Substitutions in a Helical Minibinder Against a Rap1a Immunity Protein Domain

The target was a Rap1a immunity protein domain-containing protein from an unclassified Colwellia species, and the sequence used may be one domain of it.

Target sequence: MKILIFLALLSAPFFSQATDTASDLLSDCQAVLDYTDLGQKPKMTPFTACVSYIQGVIDVSTLYSADEFKTPGTLRYCVPNESTNLQIIRVFMKYAKDNPHRLHAPRGAILVLSLQNSFPCKA

Starting minibinder sequence: MRRRRRRFLSKGARFRYLQAKYKEKGLSEEQEDKFLKEMVEYLKLAPDEDTEEEMERLEEALD

Predicted starting complex, target first:
């Protein structure tokens, strides 16, 4: 009886997988790299969550990078035409793993920071 | 390139639509494998590329 109550309490905090932190995105995108790099078939939900989120941010930033929107330089990053969607996932993953102190922050902010760090726009 | 194909629709939102579709439907192992294979092909593309054909293939894998 008491052991079951403690086990339930220990498992309840993990429902935070519904939060939108960089840690959540890291976990989702690990499923992508495990498949592409190691052949490990992923669970579908984290795989598609990673790709959909990354693509959503790229879609918005691509619009902000176009001259017609005049996006301020402090919000921009400049992904080379040769880059792939997979490379962008790898850039985020390295940044997140190298910066564990930022993993509690919003995933979109950390994703943008990682892209600015790796793909700064030229002055 | 004359087509007004580029709409300010989010590809990310389209992926969320695909996710919702397969969660409601449930996929066979064969459908999952086909979808994942097409996702890898999508991931090889550049962000700026016209991905409409790959997005259609992704949706077809759920049929």
């Amino acid at each position: 009886m008491k052991i079951l109550i403690f086990l339930a309490l220990l498992s309840a905090p993990f429902f935070s997988q519904a939060t939108d932190t960089a840690s959540d995105l890291l976990s989702d995108c690990q499923a992508v790299l495990d498949y592409t790099d190691l052949g490990q078939k992923p669970k579908m939900t984290p795989f598609t969550a990673c790709v959909s989120y990354i693509q959503g941010v790229i879609d918005v930033s691509t619009l902000y990078s176009a001259d017609e929107f005049k996006t301020p330089g402090t919000l921009r990053y400049c992904v080379p035409n040769e880059s792939t969607n997979l490379q962008i996932i790898r850039v985020f993953m390295k940044y997140a793993k190298d910066n564990p102190h930022r993993l509690h922050a919003p995933r979109g902010a950390i994703l943008v920071l990682s892209l600015q760090n790796s793909f700064p726009c030229k002055a | 390139m004359r087509r007004r194909r580029r709409r300010f629709l989010s590809k990310g939102a389209r992926f969320r639509y695909l996710q919702a579709k397969y969660k409601e439907k449930g996929l066979s192992e064969e459908q999952e494998d086909k979808f994942l294979k097409e996702m890898v092909e999508y991931l090889k593309l550049a962000p700026d590329e016209d991905t409409e054909e790959e997005m259609e293939r992704l949706e077809e894998a759920l049929d």

The structures described here and every gain or loss were computed by a structure prediction model, and none has been confirmed by experiment.

The first variant carried four substitutions in the binder: Gly12Ser, Gln19Arg, Val40Ala and Pro47Phe. In the parent sequence, meaning the best design so far, Gly12 made a backbone hydrogen bond to target Asp59. The Gln19 side chain hydrogen-bonded to Thr48 and to the backbone of Thr45, Val40 packed against Tyr35, and Pro47, in a loop, rested on Ile58, Thr84 and Ile88. The status of this variant was a predicted affinity far below that of the parent sequence, which was kept. The model found no reliable placement for it, so new contacts could not be read. Alanine's smaller side chain may have filled the space beside Tyr35 less well, but four changes were mixed together.

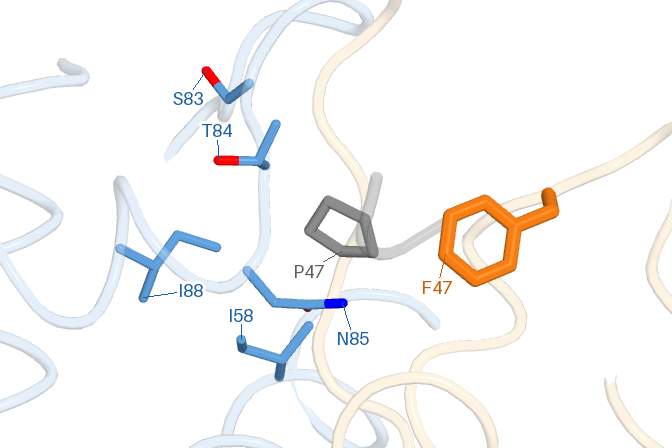
Binder substitution Pro47Phe laid onto the earlier pose, with the old side chain in gray, the new one in orange and target residues Ile58, Ser83, Thr84, Asn85 and Ile88 in blue. Each close-up shows one of several predicted models, with close polar atoms joined by dashes; only those that persist from model to model count as bonds in the text.

The next variant combined Arg16Leu, Glu29Ile and Lys44Arg. Arg16, in helix 2, sat near target Arg107, a like charge. Glu29 only grazed Lys41 and Lys44 only grazed Thr84. Relative to the parent sequence, the three substitutions were predicted to weaken the association with the target severely, and they were dropped. Again the binding pose was too uncertain to interpret. Removing the like charge at position 16 did not rescue the set; losing the acid near Lys41 may have counted against it.

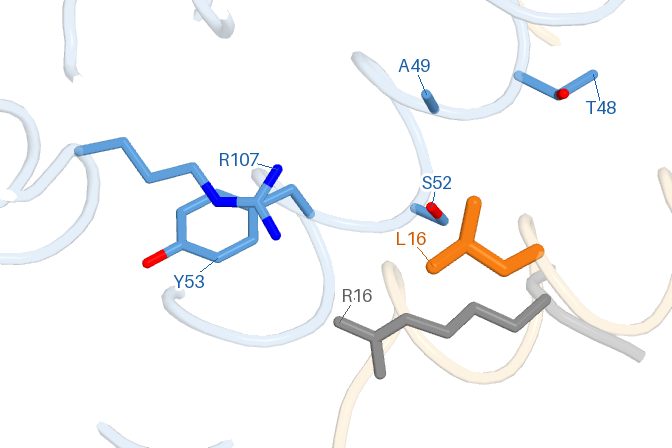
Binder substitution Arg16Leu laid onto the earlier pose, near target residues Thr48, Ala49, Ser52, Tyr53 and Arg107.

Phe15Trp, Leu27Glu, Glu32Asp and Val40Leu were then tried together. Phe15 packed on Val51, Ser52 and Gln55 of the target, while Leu27 lay at the edge of Met44. Glu32 packed on Lys41 and Met44 and formed a salt bridge with Lys41, and Val40 packed on Tyr35. With this variant adopted, the target was expected to be held far more weakly, so the parent sequence stood. No dependable pose emerged. Tryptophan is larger than phenylalanine and may have been hard to fit at position 15, though the other three substitutions could equally have been at fault.

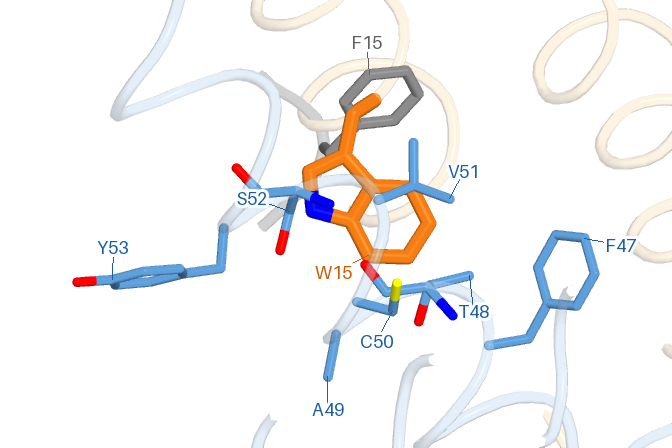
Binder substitution Phe15Trp laid onto the earlier pose, among target residues Phe47, Thr48, Ala49, Cys50, Val51, Ser52 and Tyr53.

A smaller variant paired Phe8Met with Gln19Met. Phe8, in helix 1, had no lasting contact with the target; Gln19 made the side-chain hydrogen bonds to Thr48 and the Thr45 backbone. Under these substitutions, predicted affinity went down, and the parent sequence was retained. Met19 packed on Thr48 but made no hydrogen bond. Elsewhere, Val40 gained packing on Thr36 and Ala46 on Glu82, while Lys11 and Gly12 lost their backbone hydrogen bonds to Asp59 and Tyr22 lost one to the Met44 backbone. The weakened hold on Asp59 may have contributed.

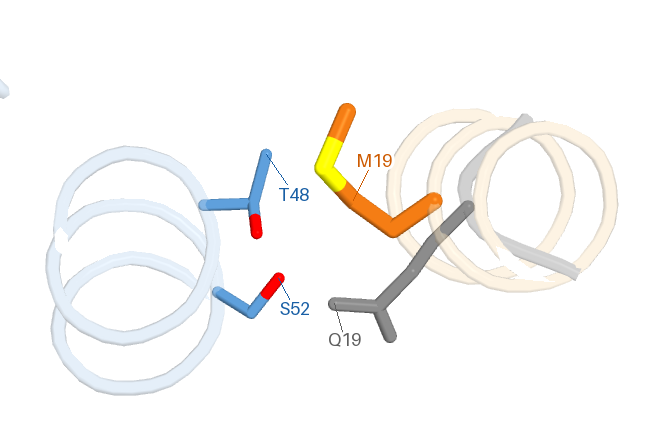
Binder substitution Gln19Met, with the old binder laid onto the new pose, beside target residues Thr48 and Ser52.

Gly12Ala, Lys23Ala, Lys44Glu and Leu45Gln came next. Gly12 held Asp59 through its backbone, Lys23 packed on Thr45, and Lys44 brushed Thr84. Leu45 met Asn85 through backbone hydrogen bonds. The status of this variant was a predicted affinity greatly diminished versus the parent sequence, which remained in place. Its pose could not be trusted, so the fate of those contacts is unknown. One possible problem was the new negative charge at position 44, in a region where the target carries Glu82.

Two substitutions followed, Ser10Lys and Glu29Trp. Ser10 lay in a loop close to Asp59, and Glu29 lay in helix 3 close to Lys41, each with only marginal contact. Relative to the parent sequence, the pair was predicted to weaken the association with the target by a large margin, and neither was carried forward. The model gave no settled pose. A lysine near Asp59 is reasonable on charge grounds; replacing an acid near Lys41 with a bulky, uncharged ring is less so, and may have mattered more.

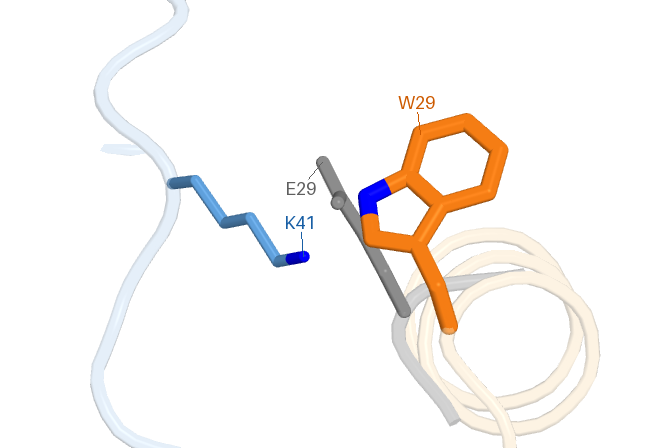
Binder substitution Glu29Trp laid onto the earlier pose, beside target residue Lys41.

The next variant joined Tyr22Leu to Asp48Gly. Tyr22 packed on Met44 and Thr48, and its side chain hydrogen-bonded to Thr48 and to the backbones of Met44 and Thr45. Asp48 barely met Asn81. With both adopted, the target was expected to be held about equally tightly, and the parent sequence was kept. Leu22 preserved the packing on Met44 and Thr48 but none of the hydrogen bonds, and Gly48 made no lasting contact. Ser10 gained a hydrogen bond to Asp59 and Gln19 gained packing on Ala49. The retained greasy packing at position 22 may have offset the lost polar contacts.

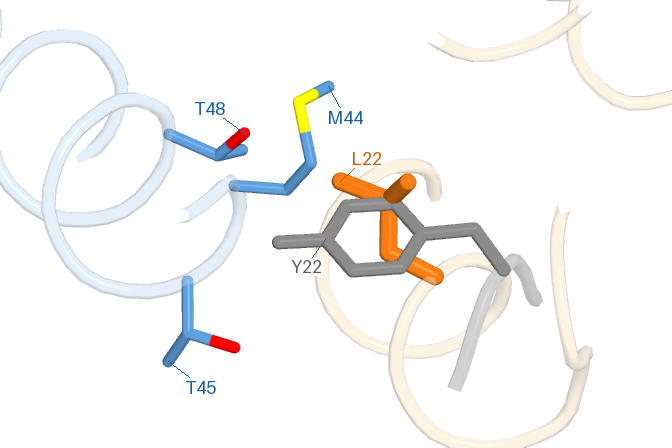
Binder substitution Tyr22Leu beside target residues Met44, Thr45 and Thr48.

Phe8Leu, Glu29Gly, Glu32Ala and Leu43Ala were combined next. Phe8 had no steady contact and Glu29 only a faint one with Lys41. Glu32 made the salt bridge with Lys41 and packed on Met44 as well. Leu43 packed on Val51 and Asn85 and shared backbone hydrogen bonds with Asn85 and Leu86. Under this variant, predicted affinity for the target fell sharply, and the parent sequence was unchanged. No firm pose was available. Alanine is too short to replace either the charge of Glu32 or the bulk of Leu43, which may explain part of the loss.

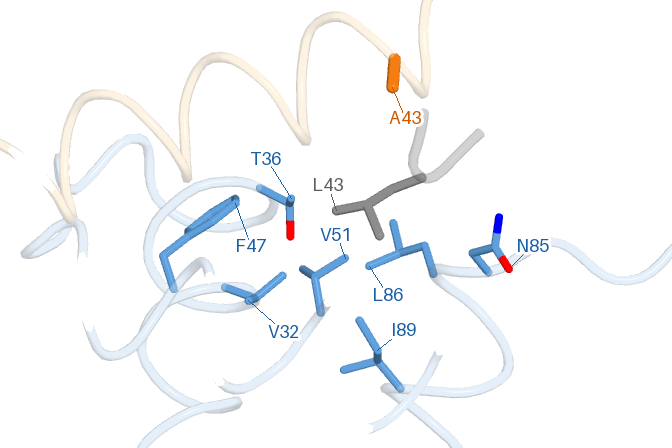
Binder substitution Leu43Ala laid onto the earlier pose, among target residues Val32, Thr36, Phe47, Val51, Asn85, Leu86 and Ile89.

Another four-part variant held Lys11Pro, Gln19Glu, Phe35Tyr and Ala46Arg. Lys11 packed on Gln55 and Asp59 and made a backbone hydrogen bond to Asp59. Gln19 made its hydrogen bonds to Thr48 and the Thr45 backbone, Phe35 packed on Met44 and Thr48, and Ala46 skimmed Asn81, Ser83, Thr84 and Asn85. The status of this variant was a predicted affinity improved over the parent sequence, so all four substitutions were carried forward. Pro11 kept only the packing on Gln55, Glu19 touched Thr48 and Ser52 lightly, and Tyr35 packed on Met44 alone. The Arg46 side chain hydrogen-bonded to the Asn81 backbone and packed on Glu82. Ser10 gained a hydrogen bond to Asp59 and Leu43 packing on Leu86, while Tyr22 lost its bond to the Thr45 backbone. A long, positive side chain beside acidic Glu82 is a plausible contributor, though not an isolated one.

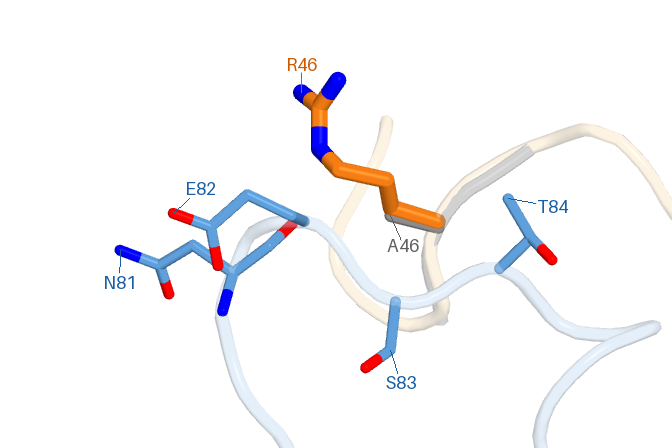
Binder substitution Ala46Arg beside target residues Asn81, Glu82, Ser83 and Thr84.

On this new parent sequence, Ser10Arg, Tyr22Ile, Glu32Leu and Leu36Val were introduced. Ser10 now hydrogen-bonded to Asp59 and packed on it, Tyr22 packed on Met44 and Thr48 and hydrogen-bonded to Thr48, and Glu32 paired with Lys41 and packed on Met44. Leu36 packed on Tyr35, Lys41, Pro42, Met44 and Phe47. Relative to the parent sequence, the set was predicted to weaken the association with the target greatly, and it was discarded. Arg10 gained a salt bridge with Asp59, but Leu32 kept only Met44, Ile22 kept only Thr48, and Val36 lost Lys41. Glu19 gained packing on Thr48 and Ala49, and Leu27 on Met44. Giving up the charge pairing with Lys41 may have cost more than the new pairing returned.

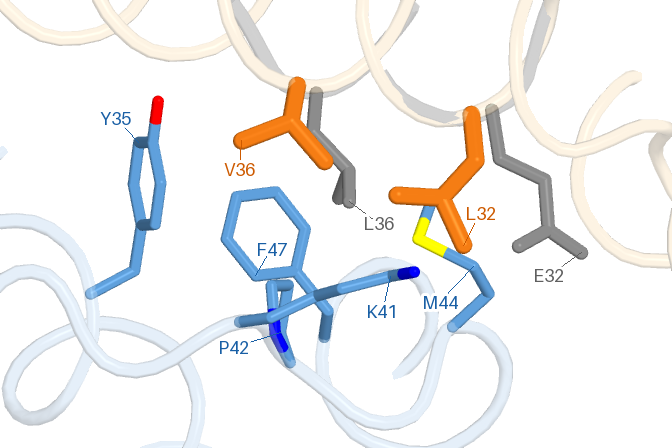
Binder substitutions Leu36Val and Glu32Leu among target residues Tyr35, Lys41, Pro42, Met44 and Phe47.

Arg5Glu and Tyr42Phe were tried as a pair. Arg5, in helix 1, had no steady contact with the target. Tyr42, in helix 3, hydrogen-bonded to Gln55 through its side chain and to Asn85 through its backbone. With both adopted, the target was expected to be held more tightly, and both joined the parent sequence. Glu5 still touched nothing lasting. Phe42 lacked the hydroxyl, so the side-chain bond to Gln55 was gone, but the ring packed on Gln55 and the backbone bond to Asn85 remained. A purely nonpolar ring may suit this spot, though Arg5Glu could have contributed at longer range.

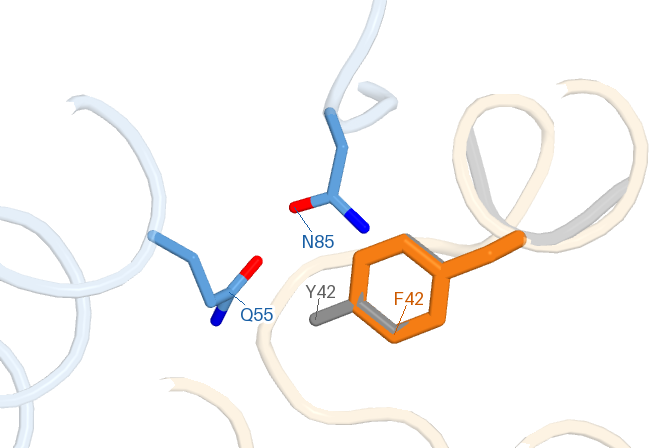
Binder substitution Tyr42Phe beside target residues Gln55 and Asn85.

The next variant held Pro11Leu, Glu29Lys, Leu36Asp and Lys37Arg. Pro11 packed on Gln55, Glu29 now formed a salt bridge with Lys41, Leu36 kept its broad packing on Tyr35, Lys41, Pro42, Met44 and Phe47, and Lys37 grazed Tyr35. Under these substitutions, predicted affinity dropped by a large amount, and the parent sequence was kept. The pose was unreliable. A charged aspartate in place of a leucine that packed on Met44 and Phe47 is a likely source of trouble, although Glu29Lys also set like charges near each other.

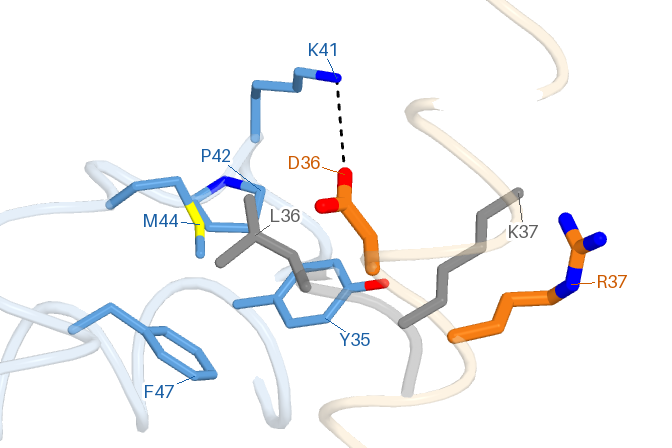
Binder substitutions Leu36Asp and Lys37Arg among target residues Tyr35, Lys41, Pro42, Met44 and Phe47.

Pro11Ala, Phe15Leu, Tyr22Asp and Met39Ile followed. Pro11 packed on Gln55, Phe15 on Val51 and Gln55, and Met39 on Phe47 and Val51. Tyr22 packed on Met44 and Thr48 and hydrogen-bonded to Thr48. The status of this variant was a predicted affinity far lower than that of the parent sequence, which stood. The model could not place it with confidence. Aspartate at position 22 put a charge where a large ring had packed on Met44, a plausible part of the loss.

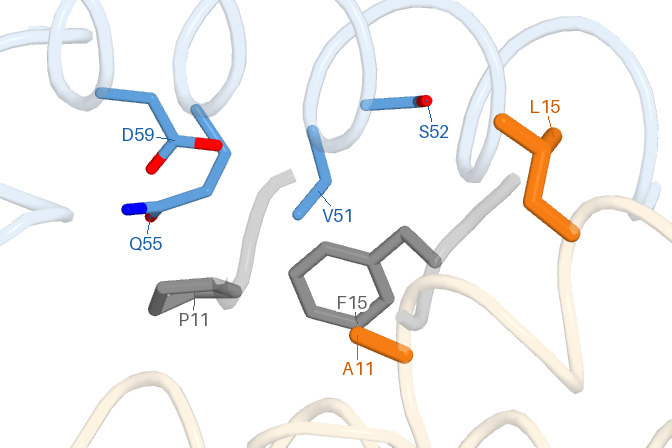
Binder substitutions Phe15Leu and Pro11Ala laid onto the earlier pose, near target residues Val51, Ser52, Gln55 and Asp59.

Phe15Tyr, Glu29Asp, Phe42Trp and Leu43Met were then combined. Phe15 packed on Val51 and Gln55, Glu29 paired with Lys41, and Phe42 packed on Gln55 with its backbone bonded to Asn85. Leu43 packed on Val51, Asn85, Leu86 and Ile89, with backbone hydrogen bonds to Asn85 and Leu86. Relative to the parent sequence, the variant was predicted to weaken the association with the target heavily, and it was set aside. Yet many contacts grew: Trp42 reached Val51, Ile54, Asn85 and Ile89 and hydrogen-bonded to Gln55, and Tyr15 added Ser52. Met43 moved to Val32, Thr36, Phe47 and Leu86, losing the backbone bond to Asn85. Asp29 lost Lys41, and Tyr22 lost Met44 and its bond to Thr48. The contact list does not settle why the prediction was so poor.

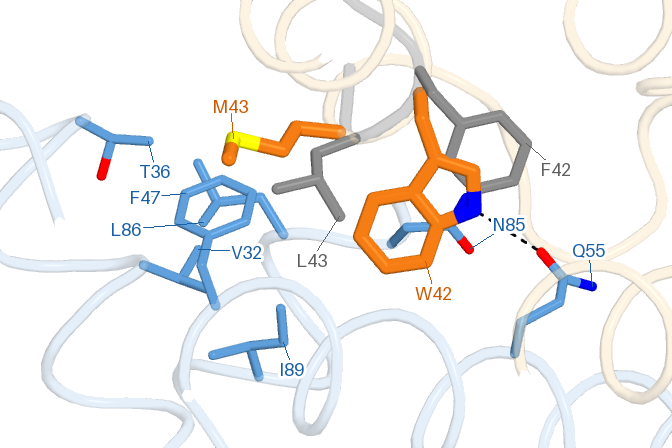
Binder substitutions Leu43Met and Phe42Trp among target residues Val32, Thr36, Phe47, Gln55, Asn85, Leu86 and Ile89.

Lys23Ala and Thr51Tyr formed the next variant. Neither Lys23 in helix 2 nor Thr51 in helix 4 had a steady contact in the parent sequence. With both adopted, the target was expected to be held more weakly, and neither was kept. Ala23 remained without contact and Tyr51 only skirted Gln55 and Asn85. Val40 lost packing on Thr36 and Leu43 lost packing on Ile89. These small shifts do not clearly explain the decline.

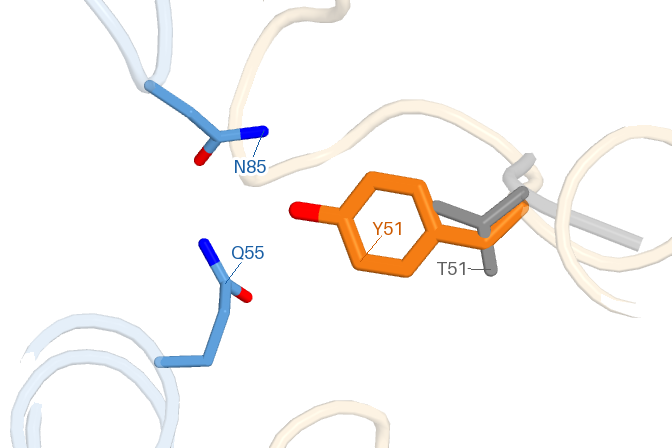
Binder substitution Thr51Tyr near target residues Gln55 and Asn85.

Leu27Tyr, Leu43Val, Arg46Lys and Asp48Glu were tested together. Leu27 grazed Met44 and Asp48 grazed Asn81. Leu43 packed on Val51, Asn85, Leu86 and Ile89, and Arg46 hydrogen-bonded to the Asn81 backbone and packed on Glu82. Under this variant, predicted affinity for the target went down steeply, leaving the parent sequence in place. Val43 kept its backbone bonds but packed only on Val51 and Leu86. Lys46 kept Glu82 and lost the Asn81 bond, Tyr27 lost Met44, and Glu48 changed little. Tyr35 gained a hydrogen bond to Thr48 and Phe42 gained packing on Val51, while Tyr22 lost its bond to Thr48. Valine's shorter side chain may have left part of the surface near Asn85 and Ile89 uncovered.

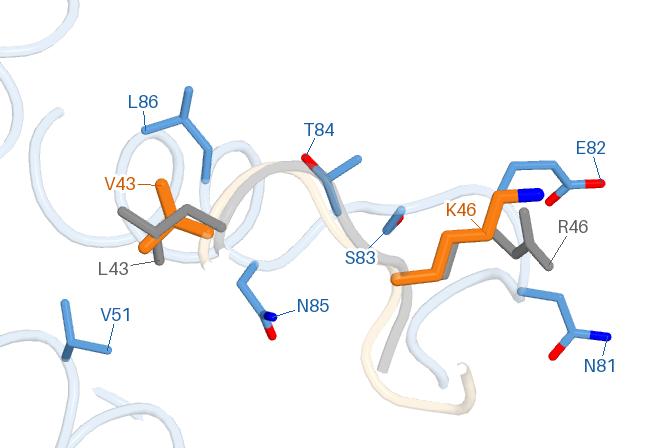
Binder substitutions Leu43Val and Arg46Lys among target residues Val51, Asn81, Glu82, Ser83, Thr84, Asn85 and Leu86.

Tyr22Ile returned in new company, with Gly26Lys and Glu38Ala. Tyr22 packed on Met44 and Thr48 and hydrogen-bonded to Thr48; Gly26, in a loop, and Glu38, in helix 3, had no steady contact. The status of this variant was a predicted affinity improved over the parent sequence, and all three substitutions were carried forward. Ile22 packed on Met44 alone, and positions 26 and 38 still touched nothing lasting. Glu19 gained packing on Thr48 and Ala49, and Glu32 on Lys41. Pro11 lost Gln55, Glu29 lost its salt bridge, and Val40 lost Thr36. The contacts do not show which substitution brought the gain.

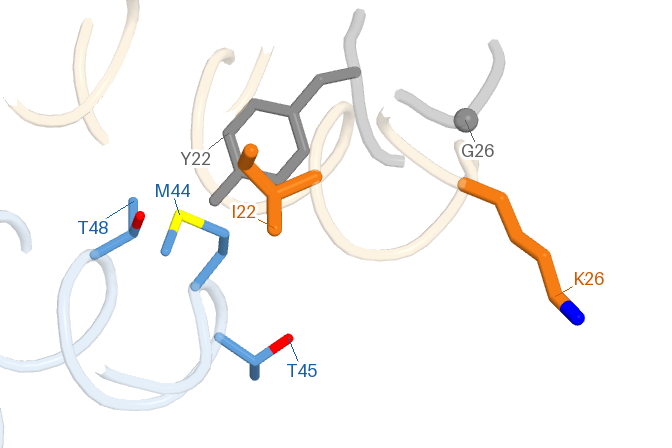
Binder substitutions Tyr22Ile and Gly26Lys near target residues Met44, Thr45 and Thr48.

From that parent sequence, Phe15Tyr and Arg46Tyr were tried. Phe15 packed on Val51, Ser52 and Gln55, while Arg46 hydrogen-bonded to the Asn81 backbone and packed on Glu82. Relative to the parent sequence, the pair was predicted to weaken the association with the target markedly, and it was not kept. Tyr15 lost Val51. Tyr46 packed more widely, on Asn81, Glu82, Ser83 and Thr84, but without the hydrogen bond. Ile22 gained Thr48 and Leu43 lost Asn85. Losing a positive charge beside Glu82 may have outweighed the broader packing.

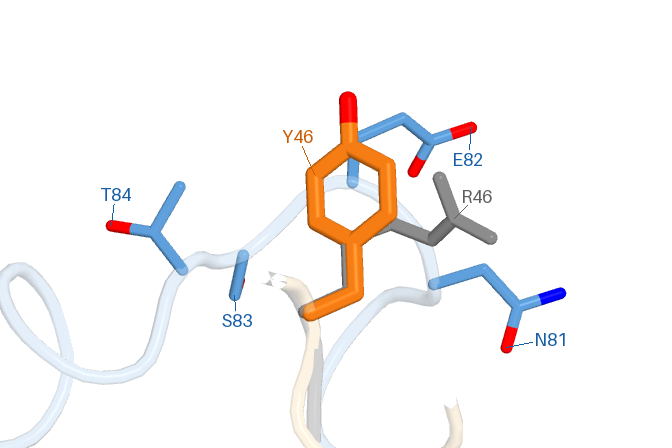
Binder substitution Arg46Tyr beside target residues Asn81, Glu82, Ser83 and Thr84.

Ile22Gly and Val40Tyr made up the next variant. Ile22 packed on Met44, and Val40 packed on Tyr35. With both adopted, the target was expected to be held far more weakly, so the parent sequence was retained. No trustworthy pose was produced. Glycine has no side chain to cover Met44, which may account for some of the loss; the much larger tyrosine at position 40 may account for the rest.

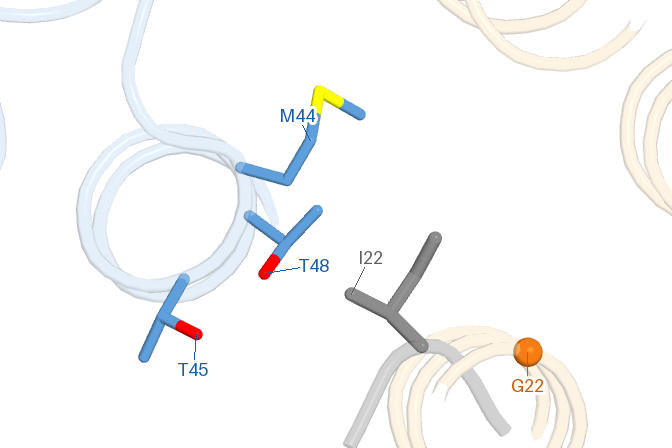
Binder substitution Ile22Gly near target residues Met44, Thr45 and Thr48.

The best design overall was therefore the one that took in Tyr22Ile, Gly26Lys and Glu38Ala on top of the earlier accepted substitutions. Its predicted affinity was far better than that of the starting minibinder.

Final minibinder sequence: MRRRERRFLSPGARFRYLEAKIKEKKLSEEQEDKYLKAMVEFLKLRPDEDTEEEMERLEEALD

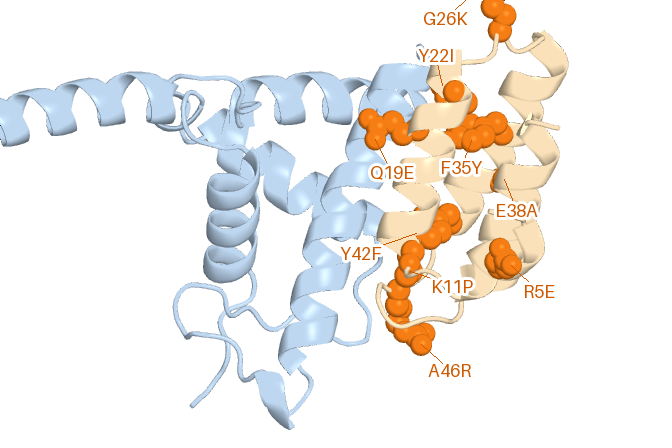
The whole final complex, with the target in pale blue, the binder in pale orange and the side chains that differ from the start as orange spheres.

Taken together, the predictions favor a binder whose helices 2 and 3 present a nonpolar core to the target, with charges placed at its edges. Leu36 covers Tyr35, Pro42, Met44 and Phe47, and Leu43 covers Asn85 and Leu86. Every variant that altered either one, whether to a shorter, charged or differently shaped side chain, was predicted to be much worse, though always alongside other substitutions. Phe15 deserves the same caution: tryptophan, leucine and tyrosine all appeared only in variants predicted to be far weaker. At position 42, phenylalanine arrived with a gain and tryptophan with a loss.

Position 22 is more tolerant. Leucine was roughly neutral in its pair and isoleucine appeared in both a better and a worse variant, whereas aspartate and glycine appeared only in losing ones. A medium-sized nonpolar side chain facing Met44 is the safer choice.

Around the edges, charge should answer charge. Glu32 and Asp33 pair with Lys41, and all replacements of Glu32 came in variants predicted to be far weaker. Arg46 suits Glu82 and the Asn81 backbone; lysine and tyrosine there lost the hydrogen bond and came with large declines. A new salt bridge is no guarantee, as Ser10Arg showed. Backbone hydrogen bonds from Gly12 to Asp59, and from Leu43 and Leu45 to the Asn85 and Leu86 stretch, also seem worth protecting.

What the predictions advise against is trimming or charging the nonpolar core, swapping Val40 for a smaller or larger residue, and counting contacts as proof of improvement. Because every variant combined substitutions, these remain leanings rather than rules, and testing single substitutions would be the way to separate them.